Antibody Fv variants against a CSD domain-containing protein

The target is a CSD domain-containing protein, with the sequence: MASGTVKWFNAEKGFGFIEQDGGGPDVFVHYSEIKGAGYRELHEGEHVTFDIGQGPKGPQAQNITRG

The starting antibody Fv is: VH: EVQLVESGGGLVQPGGSLRLSCAASGFTFSDFPMNWVRQAPGKGLEWVGEILSKSRGSTTHYAESVKGRFTISRDDSKNSLYLQMNSLKTEDTAVYYCARLPPGGPYDDNDDDDKNPWGQGTTVTVSS VL: DIVMTQTPLSLSVTPGQPASISCKSSQSLETDYGYQLLNWVLQKPGQSPQRLIYEASNRDSGVPDRFSGSGSGTDFTLKISRVEAEDVGVYYCMQYAKGRTFGQGTKLEIK

Backbone model:
């Protein structure tokens, strides 16, 4: 279980990056991992919790919940 | 049921103006980016432009062929999308569709049945 | 400005036979994380367009599994394993990596 702040998210392409709390590399997020009701998008500055898992080309955020 | 219905098409002379409308229902319109796509007679589909959701400041982007002449706007209180077309040319003759063009699959957990709705289109003819 | 090129532009197929449509982009449509920013759209006669495949290879809900998409980067393929009469129409690929651009379309007819 990791947490961070959305660095940016492009809603037209369905992906973005999260800046992790406590440092480390930015983490890729794909829209399909966003949980909950409403449009699957994130906004810059939004705080989220997530797991770091394996995507098609490396680590990415999974099971993203808005804080 | 998600529905998109275009209106406002017609015959107009070159250099003229026309305003198209798209009435949306069956989804939370303000949450979605919206698009205009056109199809000239006997031709393929051409993207005209987009307007982002309210939370993204309703920012617009346009295809180069219409930039400076067309303006996309939205009125979220009326669930309506608009295309203002100025300085019309004969090559703008087409059926104009409004569409919800999401990048991937369902855009929320409750949207499994709504893939990528397009309206039925409204015809614009630019002719002298 | 990404150019999308479809081949063939027209295809006449006997029912039950396979069909294959190629779509090539002038620039890679692959994100750094392996997602392909490419969809396939079908416009049946007298109807509005409807998406079939998203992110190159994922079928939309209700799309028969005889449709399959594949490819990555600049080269993409839509295959129909056994063409049926209801499959007639014009097939478009669409990129959304930079604005949106459709291919020219491939008209599928029954022979």
């Amino acid at each position: 279980m990791a947490s961070g702040t959305v660095k940016w998210f492009n809603a037209e392409k369905g992906f973005g990056f999260i800046e992790q709390d406590g440092g480390g590399p930015d983490v890729f997020v794909h829209y399909s991992e966003i949980k909950g009701a409403g449009y699957r998008e994130l906004h810059e500055g939004e705080h989220v919790t997530f797991d770091i898992g394996q995507g098609p080309k490396g680590p990415q955020a999974q099971n993203i919940t808005r804080g | 049921e998600v529905q998109l219905v275009e209106s406002g098409g017609g015959l107009v002379q070159p250099g003229g103006s026309l305003r198209l409308s798209c009435a949306a229902s069956g989804f939370t319109f303000s949450d979605f980016p919206m698009n205009w796509v056109r199809q000239a007679p006997g031709k393929g589909l051409e993207w005209v432009g987009e307007i982002l959701s309210k939370s993204r400041g309703s920012t617009t982007h346009y295809a180069e062929s219409v930039k400076g002449r067309f303006t996309i706007s939205r009125d979220d209180s009326k669930n309506s999308l608009y295309l203002q077309m100025n300085s019309l040319k004969t090559e703008d003759t087409a059926v104009y569709y409004c569409a919800r063009l999401p990048p991937g699959g369902p855009y929320d957990d409750n949207d499994d049945d709504d893939k990528n709705p397009w309206g039925q289109g409204t015809t614009v003819t630019v002719s002298s | 400005d990404i150019v999308m090129t479809q081949t063939p532009l027209s295809l006449s197929v006997t029912p039950g036979q396979p069909a294959s449509i190629s779509c090539k982009s002038s620039q890679s449509l692959e994100t750094d994380y392996g997602y392909q920013l490419l969809n396939w759209v079908l416009q049946k006669p007298g109807q509005s367009p409807q998406r079939l495949i998203y992110e190159a290879s994922n079928r939309d809900s209700g799309v028969p599994d005889r449709f399959s998409g594949s490819g990555s980067g600049t080269d993409f393929t839509l295959k129909i394993s056994r063409v049926e009469a209801e499959d007639v129409g014009v097939y478009y690929c669409m990129q959304y990596a930079k604005g949106r651009t459709f291919g020219q379309g491939t008209k599928l007819e029954i022979k």

Every structure and every statement about binding here comes from computation, not from experiment.

1. We begin with L:Gly34 to Arg, in CDR-L1. (H: and L: mark the heavy and light chains, target residues have no prefix, and each chain is numbered sequentially.) The starting design, our current lead, has no reliable placement on the target, so we cannot say what the glycine touches. The replacement is predicted to weaken binding. The variant cannot be placed either, which leaves the result unexplained.

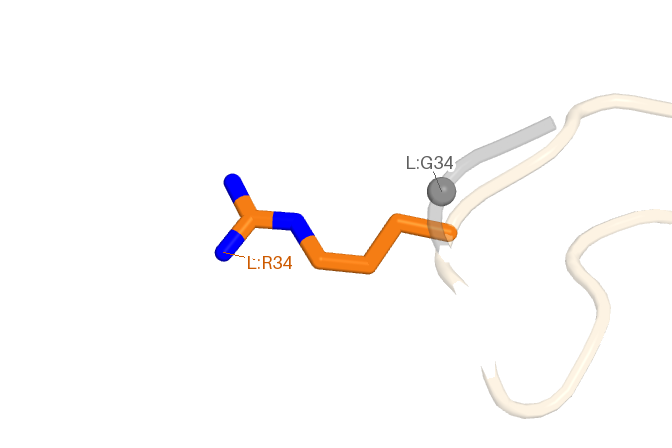
L:Gly34 to Arg, with the old side chain gray and the new one orange; target residues, blue in these close-ups, are too distant to appear here. In every panel, a dashed line is a polar contact in that particular model; the text goes by what most predictions agree on, which may be fewer bonds.

2. Next comes H:Leu52 to Lys, in CDR-H2, where the leucine's partners are likewise unknown. Predicted binding is about the same, and we keep the leucine. Trading a hydrophobic side chain for a charged one leaves the binding mode unresolved.

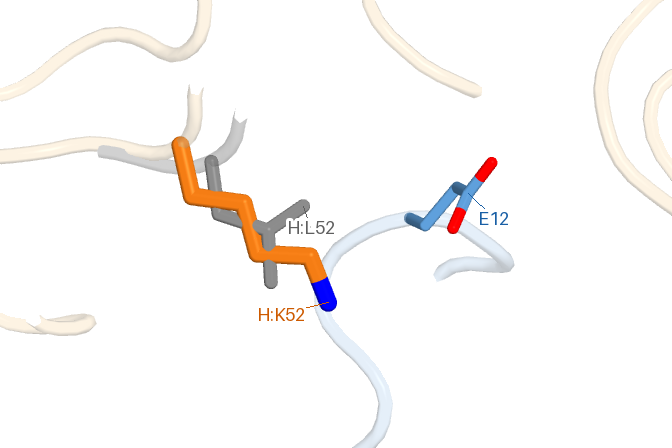
H:Leu52 to Lys, shown with target Glu12.

3. This variant pairs L:Tyr33 to Thr in CDR-L1 with L:Glu55 to Ile in CDR-L2, again with no dependable contacts to start from. Together they are predicted to weaken binding. An aromatic ring and a negative charge both disappear, but without a trustworthy complex we cannot tell which matters.

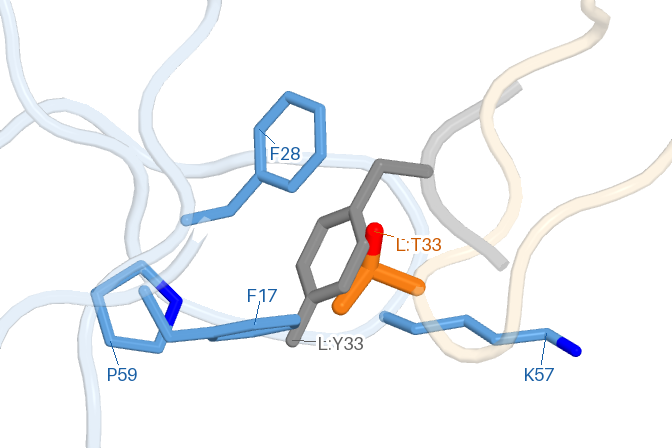
L:Tyr33 to Thr, with target Phe17, Phe28, Lys57 and Pro59.

4. Now we take H:Tyr107 to Lys in CDR-H3 and L:Ala97 to Glu in CDR-L3. Neither old residue has contacts we can assign. The pair is predicted to strengthen binding greatly, and this variant becomes the current lead. The Fv now settles into a defined position. H:Lys107 hydrogen-bonds to the backbone of Gly36 and rests against Arg40, while L:Glu97 holds Lys13 through a salt bridge and a hydrogen bond from its own backbone. Gripping separate target loops may fix the antibody's orientation, though we cannot divide the credit between the replacements.

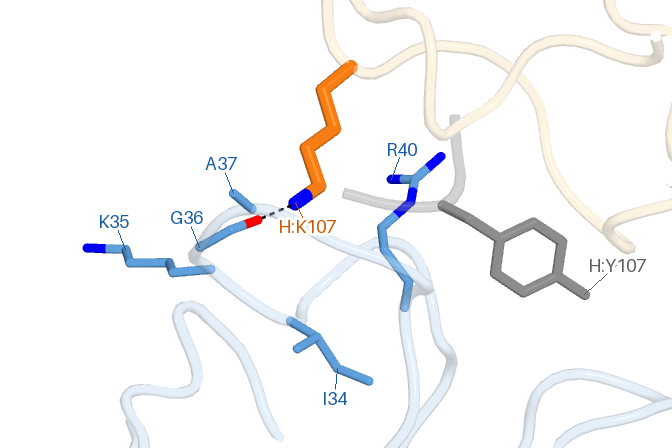
H:Tyr107 to Lys, with target residues Ile34 through Ala37 and Arg40.

5. In CDR-L1 we change L:Glu30 to Trp. The glutamate forms a salt bridge with Lys57. This replacement is predicted to weaken binding sharply. The variant no longer has a reliable pose, so there are no new contacts to read. A bulky, neutral ring cannot supply the charge pairing, which may help position this loop.

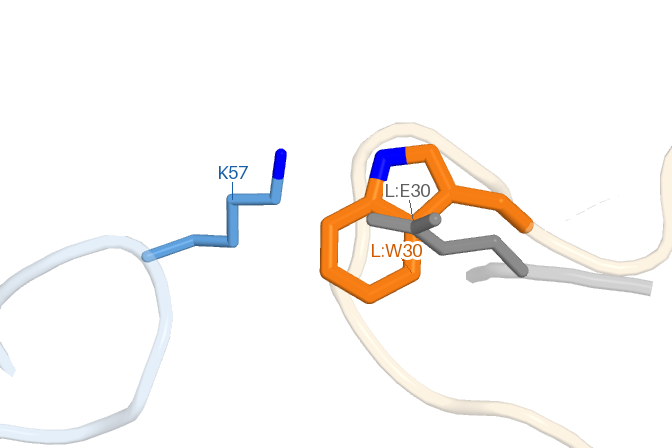
L:Glu30 to Trp, shown with target Lys57.

6. Back in CDR-H3, consider H:Pro106 to Gly. The proline only grazes Arg40. The change is predicted to strengthen binding, and we carry it forward. Glycine itself just brushes Ser32 and Arg40, but its neighbors shift. H:Pro103 leaves Lys13 and meets Tyr31, H:Gly105 gives up a hydrogen bond to Arg40, and H:Lys107 gains contact with Glu33 and a backbone-to-backbone hydrogen bond with Ser32. Freed from proline's ring, the loop probably fits better against the target's short helix.

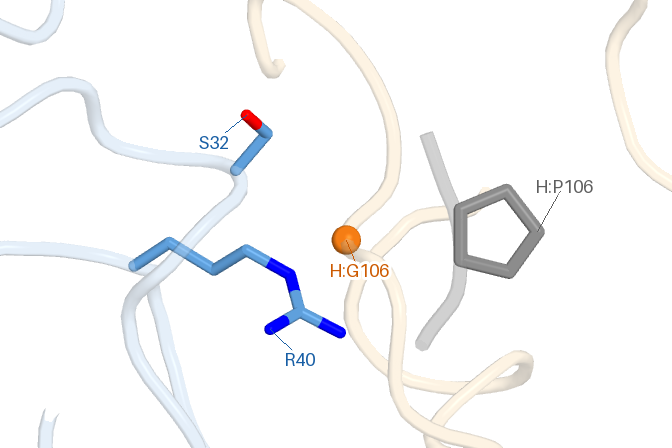
H:Pro106 to Gly, with target Ser32 and Arg40.

7. We revisit an earlier position with L:Gly34 to Lys. In the current lead, this glycine lies at the fringe of Pro56 and Lys57. Binding is predicted to be essentially unchanged, so glycine stays. The lysine leans on Pro56, L:Tyr33 reaches Lys57, and H:Glu50 meets Glu12. Meanwhile, the salt bridge from L:Glu30 to Lys57 is lost, along with packing against Lys35 and Gln60. The gains and losses may simply cancel.

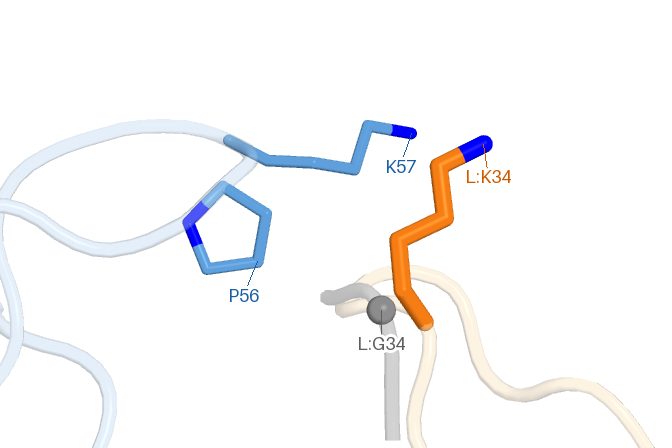
L:Gly34 to Lys, with target Pro56 and Lys57.

8. Here H:Phe32 to His in CDR-H1 accompanies H:Arg56 to Tyr in CDR-H2. The phenylalanine covers Gly38 and Tyr39. The arginine touches Ala11, hydrogen-bonds to the backbones of Phe9 and Leu42, and forms a salt bridge with Glu41. The combination is predicted to weaken binding. Histidine retains only Tyr39, while tyrosine keeps the backbone bonds and Ala11 and adds His43, but has no charge to offer Glu41. H:Pro102 and H:Pro103 also lose Tyr39. Either the missing salt bridge or the looser packing could be responsible.

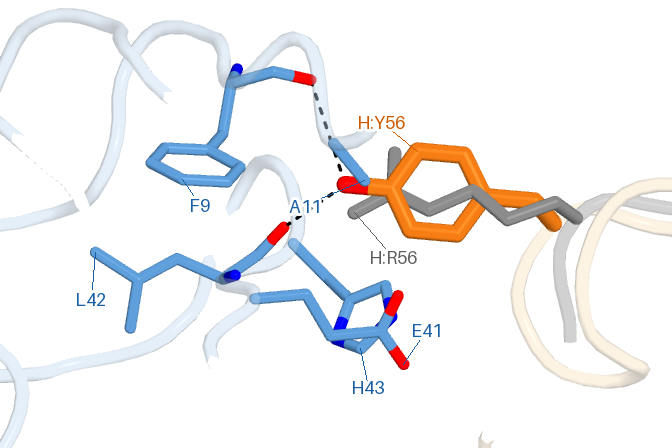
H:Arg56 to Tyr, with target Phe9, Ala11, Glu41, Leu42 and His43.

9. The next pair is H:Pro33 to Gln in CDR-H1 and L:Tyr33 to Ile. The proline sits against Tyr39, and the tyrosine against Phe17 and Phe28 on the target's strands. This variant is predicted to weaken binding substantially. Isoleucine keeps both phenylalanines and adds Phe15, but glutamine merely skims Ala11 and Glu12. CDR-H3 also loses packing on Tyr39 and the hydrogen bond from H:Asn110 to Gly36. Releasing the Tyr39 loop is a plausible cause, although neither replacement is tested alone.

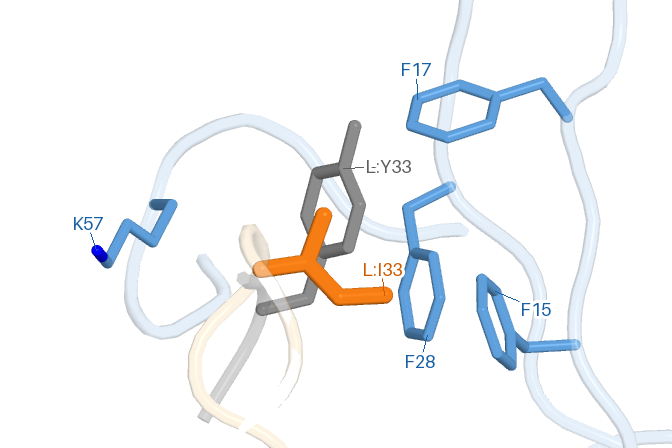
L:Tyr33 to Ile, with target Phe15, Phe17, Phe28 and Lys57.

10. One position earlier in CDR-L1, we try L:Asp32 to Ser. The aspartate makes only marginal contact with Lys57. Serine is predicted to weaken binding. Its own contact is just as marginal, but H:Pro102 loses Tyr39, H:Asp108 loses Lys35 and Gly36, and H:Pro103 picks up Glu12 through Gly14. Removing a negative charge near Lys57 may cost some attraction, but the local contacts do not explain the result.

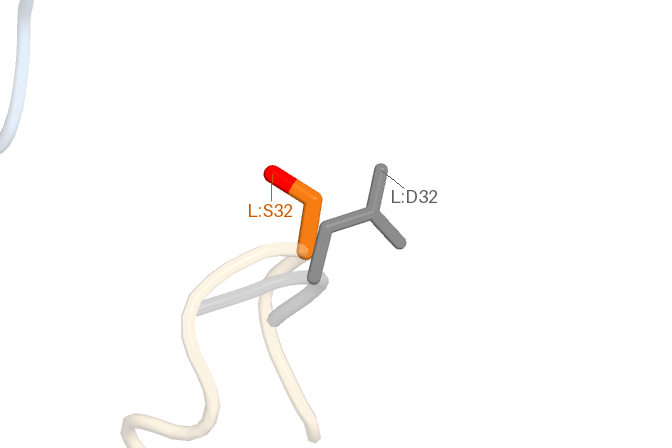
L:Asp32 to Ser, with no target residue near enough to draw.

11. Now H:Arg56 to Asn is combined with L:Tyr33 to Lys. Recall that the arginine engages Phe9, Ala11, Glu41 and Leu42, and the tyrosine lies on Phe17 and Phe28. The prediction is much weaker binding. The shorter asparagine only hydrogen-bonds to Glu41. Lysine still touches both phenylalanines, but brings a charge to a nonpolar patch. H:Ser53 and H:His61 gain hydrogen bonds, while CDR-H3 loses contacts with Gly36, Gly38 and Tyr39. Both lost reach and mismatched chemistry may contribute.

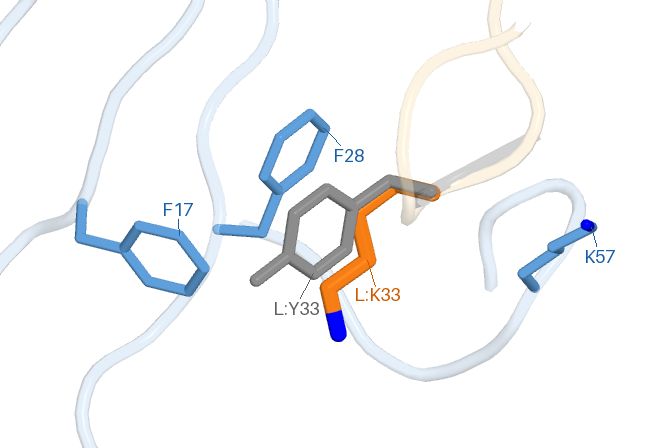
L:Tyr33 to Lys, with target Phe17, Phe28 and Lys57.

12. We turn to H:Pro102 to Asn, in CDR-H3, where the proline rests against Tyr39. The replacement is predicted to strengthen binding and joins the current lead. Asparagine rests against the same tyrosine, and no other contacts change, so they offer no explanation. Perhaps a less constrained backbone lets the loop hold its position with less strain.

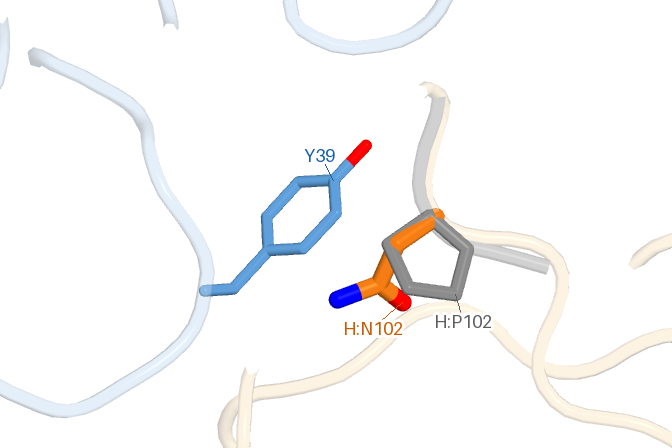
H:Pro102 to Asn, shown with target Tyr39.

13. Farther along CDR-H3 is H:Asp114 to Tyr. The aspartate lies against Arg40 and forms a salt bridge with it. This change is predicted to weaken binding severely. Tyrosine contacts Tyr31, Tyr39 and Arg40, and hydrogen-bonds to both the side chain and backbone of Arg40. Yet the salt bridge is gone, and H:Phe32, H:Pro33 and H:Arg56 each lose some packing. The larger, neutral residue probably sacrifices charge pairing while displacing the other heavy-chain loops.

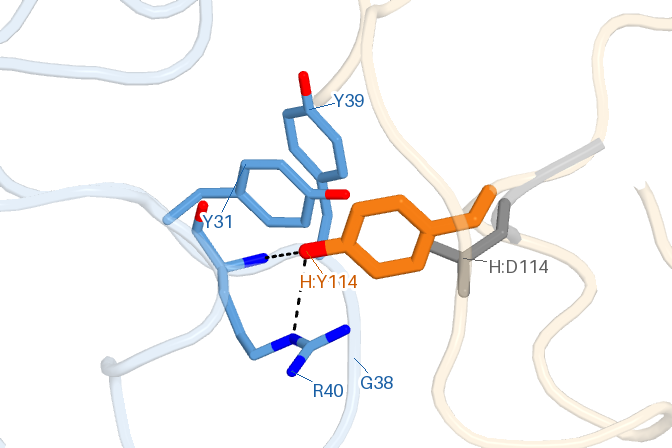
H:Asp114 to Tyr, with target Tyr31, Gly38, Tyr39 and Arg40.

14. Next is H:Asn102 to Arg, replacing the asparagine that lies against Tyr39. Binding is predicted to weaken by a large margin. The arginine keeps Tyr39 but also extends to Arg40, bringing positive charges together, and H:Asp114 loses its packing on that same target residue. Repulsion and crowding are the likely costs, and the small, neutral asparagine would avoid both.

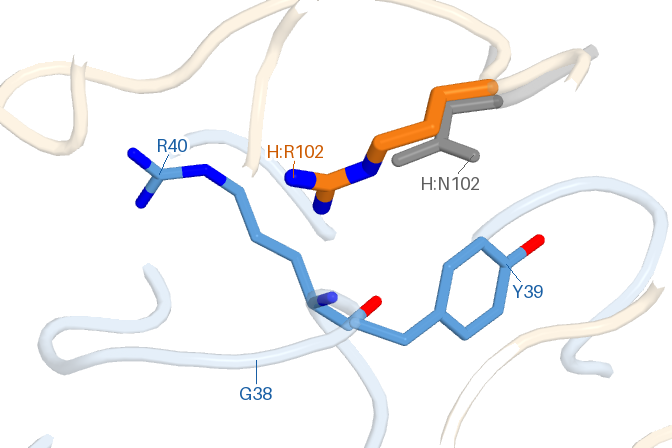
H:Asn102 to Arg, with target Gly38, Tyr39 and Arg40.

15. Consider H:Lys107 to Gly. In the current lead, the lysine shares a backbone hydrogen bond with Ser32 and lies against Glu33 in a salt bridge. The replacement is predicted to weaken binding. Glycine makes no persistent contact, and neighboring H:Asp108 loses its salt bridge with Arg40. This suggests that the lysine both pairs with the helix and steadies its own loop.

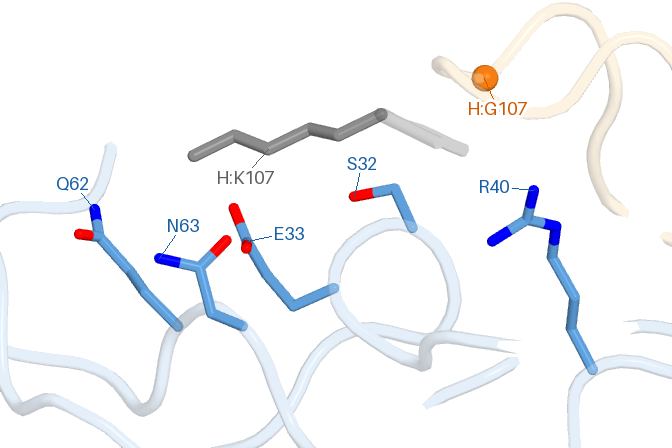
H:Lys107 to Gly, with target Ser32, Glu33, Arg40, Gln62 and Asn63.

16. This variant combines H:Asn102 to Arg with L:Tyr35 to Trp in CDR-L1. The asparagine touches Tyr39, while the tyrosine contacts Phe28, His30, Pro56 and Gln60, hydrogen-bonding to the last. The pair is predicted to weaken binding. Arginine again crowds Arg40, though it now hydrogen-bonds to the backbone of Gly38. Tryptophan covers Phe15, Phe28 and His30 but gives up Pro56 and Gln60, and the L:Glu30 salt bridge disappears. The penalty is milder than with arginine alone, so tryptophan may compensate in part, but we have no result for it by itself.

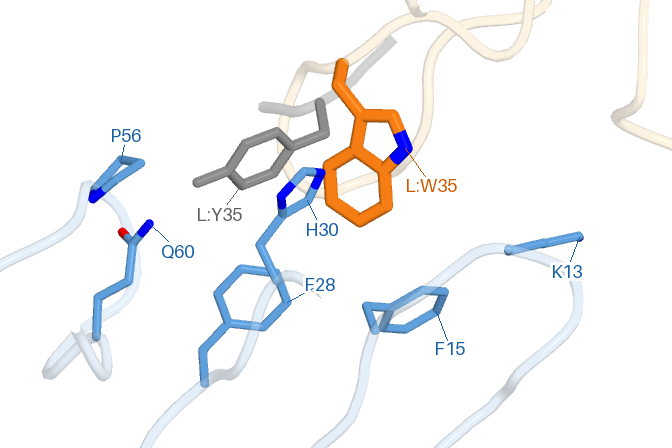
L:Tyr35 to Trp, with target Lys13, Phe15, Phe28, His30, Pro56 and Gln60.

17. Here we pair H:Glu50 to Tyr in CDR-H2 with H:Asn110 to Ala in CDR-H3. The glutamate sits near the similarly charged Glu12, and the asparagine touches Arg40 and hydrogen-bonds to the backbone of Gly36. Together the replacements are predicted to weaken binding. Tyrosine meets Glu12 without the repulsion, but alanine has no lasting contact, and H:Asp114 loses its packing on Arg40. Losses around Arg40 may outweigh any relief at Glu12, though the effects cannot be separated.

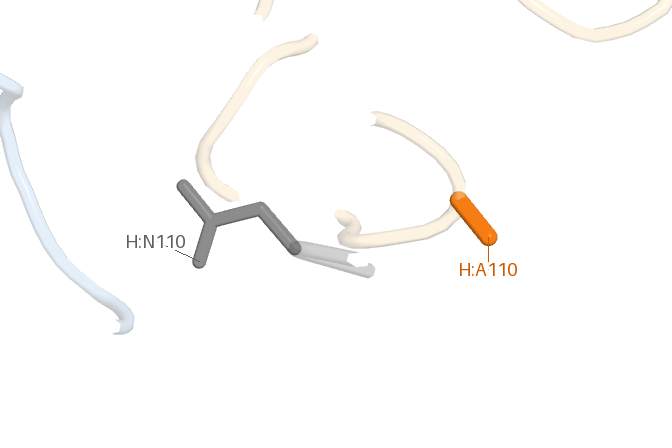
H:Asn110 to Ala, with no target residue near enough to draw.

The best design overall is variant 12, which carries H:Pro102 to Asn, H:Pro106 to Gly, H:Tyr107 to Lys and L:Ala97 to Glu. It is predicted to bind far more strongly than the starting design, with a confidently modelled interface.

Its sequence is: VH: EVQLVESGGGLVQPGGSLRLSCAASGFTFSDFPMNWVRQAPGKGLEWVGEILSKSRGSTTHYAESVKGRFTISRDDSKNSLYLQMNSLKTEDTAVYYCARLNPGGGKDDNDDDDKNPWGQGTTVTVSS VL: DIVMTQTPLSLSVTPGQPASISCKSSQSLETDYGYQLLNWVLQKPGQSPQRLIYEASNRDSGVPDRFSGSGSGTDFTLKISRVEAEDVGVYYCMQYEKGRTFGQGTKLEIK

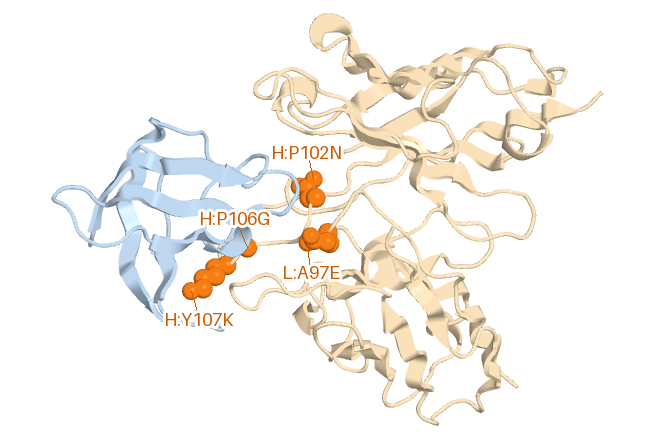
The whole final complex, with the target pale blue, the binder pale orange and the side chains that differ from the start as orange spheres.

So what does this target want from a binder? The predictions favor a CDR-H3 that follows the short helix and the loop running from Lys35 to Arg40. Acidic H:Asp108 and H:Asp114 pair with Arg40, polar H:Asn110 and H:Asp113 hydrogen-bond to the loop's backbone, and positive H:Lys107 pairs with Glu33. H:Gly106 and H:Asn102 are preferred to prolines, while H:Phe32, H:Pro33 and H:Pro103 give Tyr39 a nonpolar surface to rest on.

Elsewhere, the favored design matches charges: H:Arg56 with Glu41, L:Glu30 with Lys57, and L:Glu97 with Lys13. Aromatic L:Tyr33 and L:Tyr35 cover the strand surface around Phe28, and L:Glu55 hydrogen-bonds to His30 and Tyr31. Support for several of these positions comes only from modelled contacts or paired replacements, so their individual preferences are less certain.

The predictions argue against placing a positive charge at H:Asn102, beside Arg40, against trading the salt-bridging acids H:Asp114 or L:Glu30 for bulky aromatics, and against trimming H:Lys107 or neutralizing L:Asp32. On this surface, they favor keeping complementary charges paired over adding bulk for extra contact.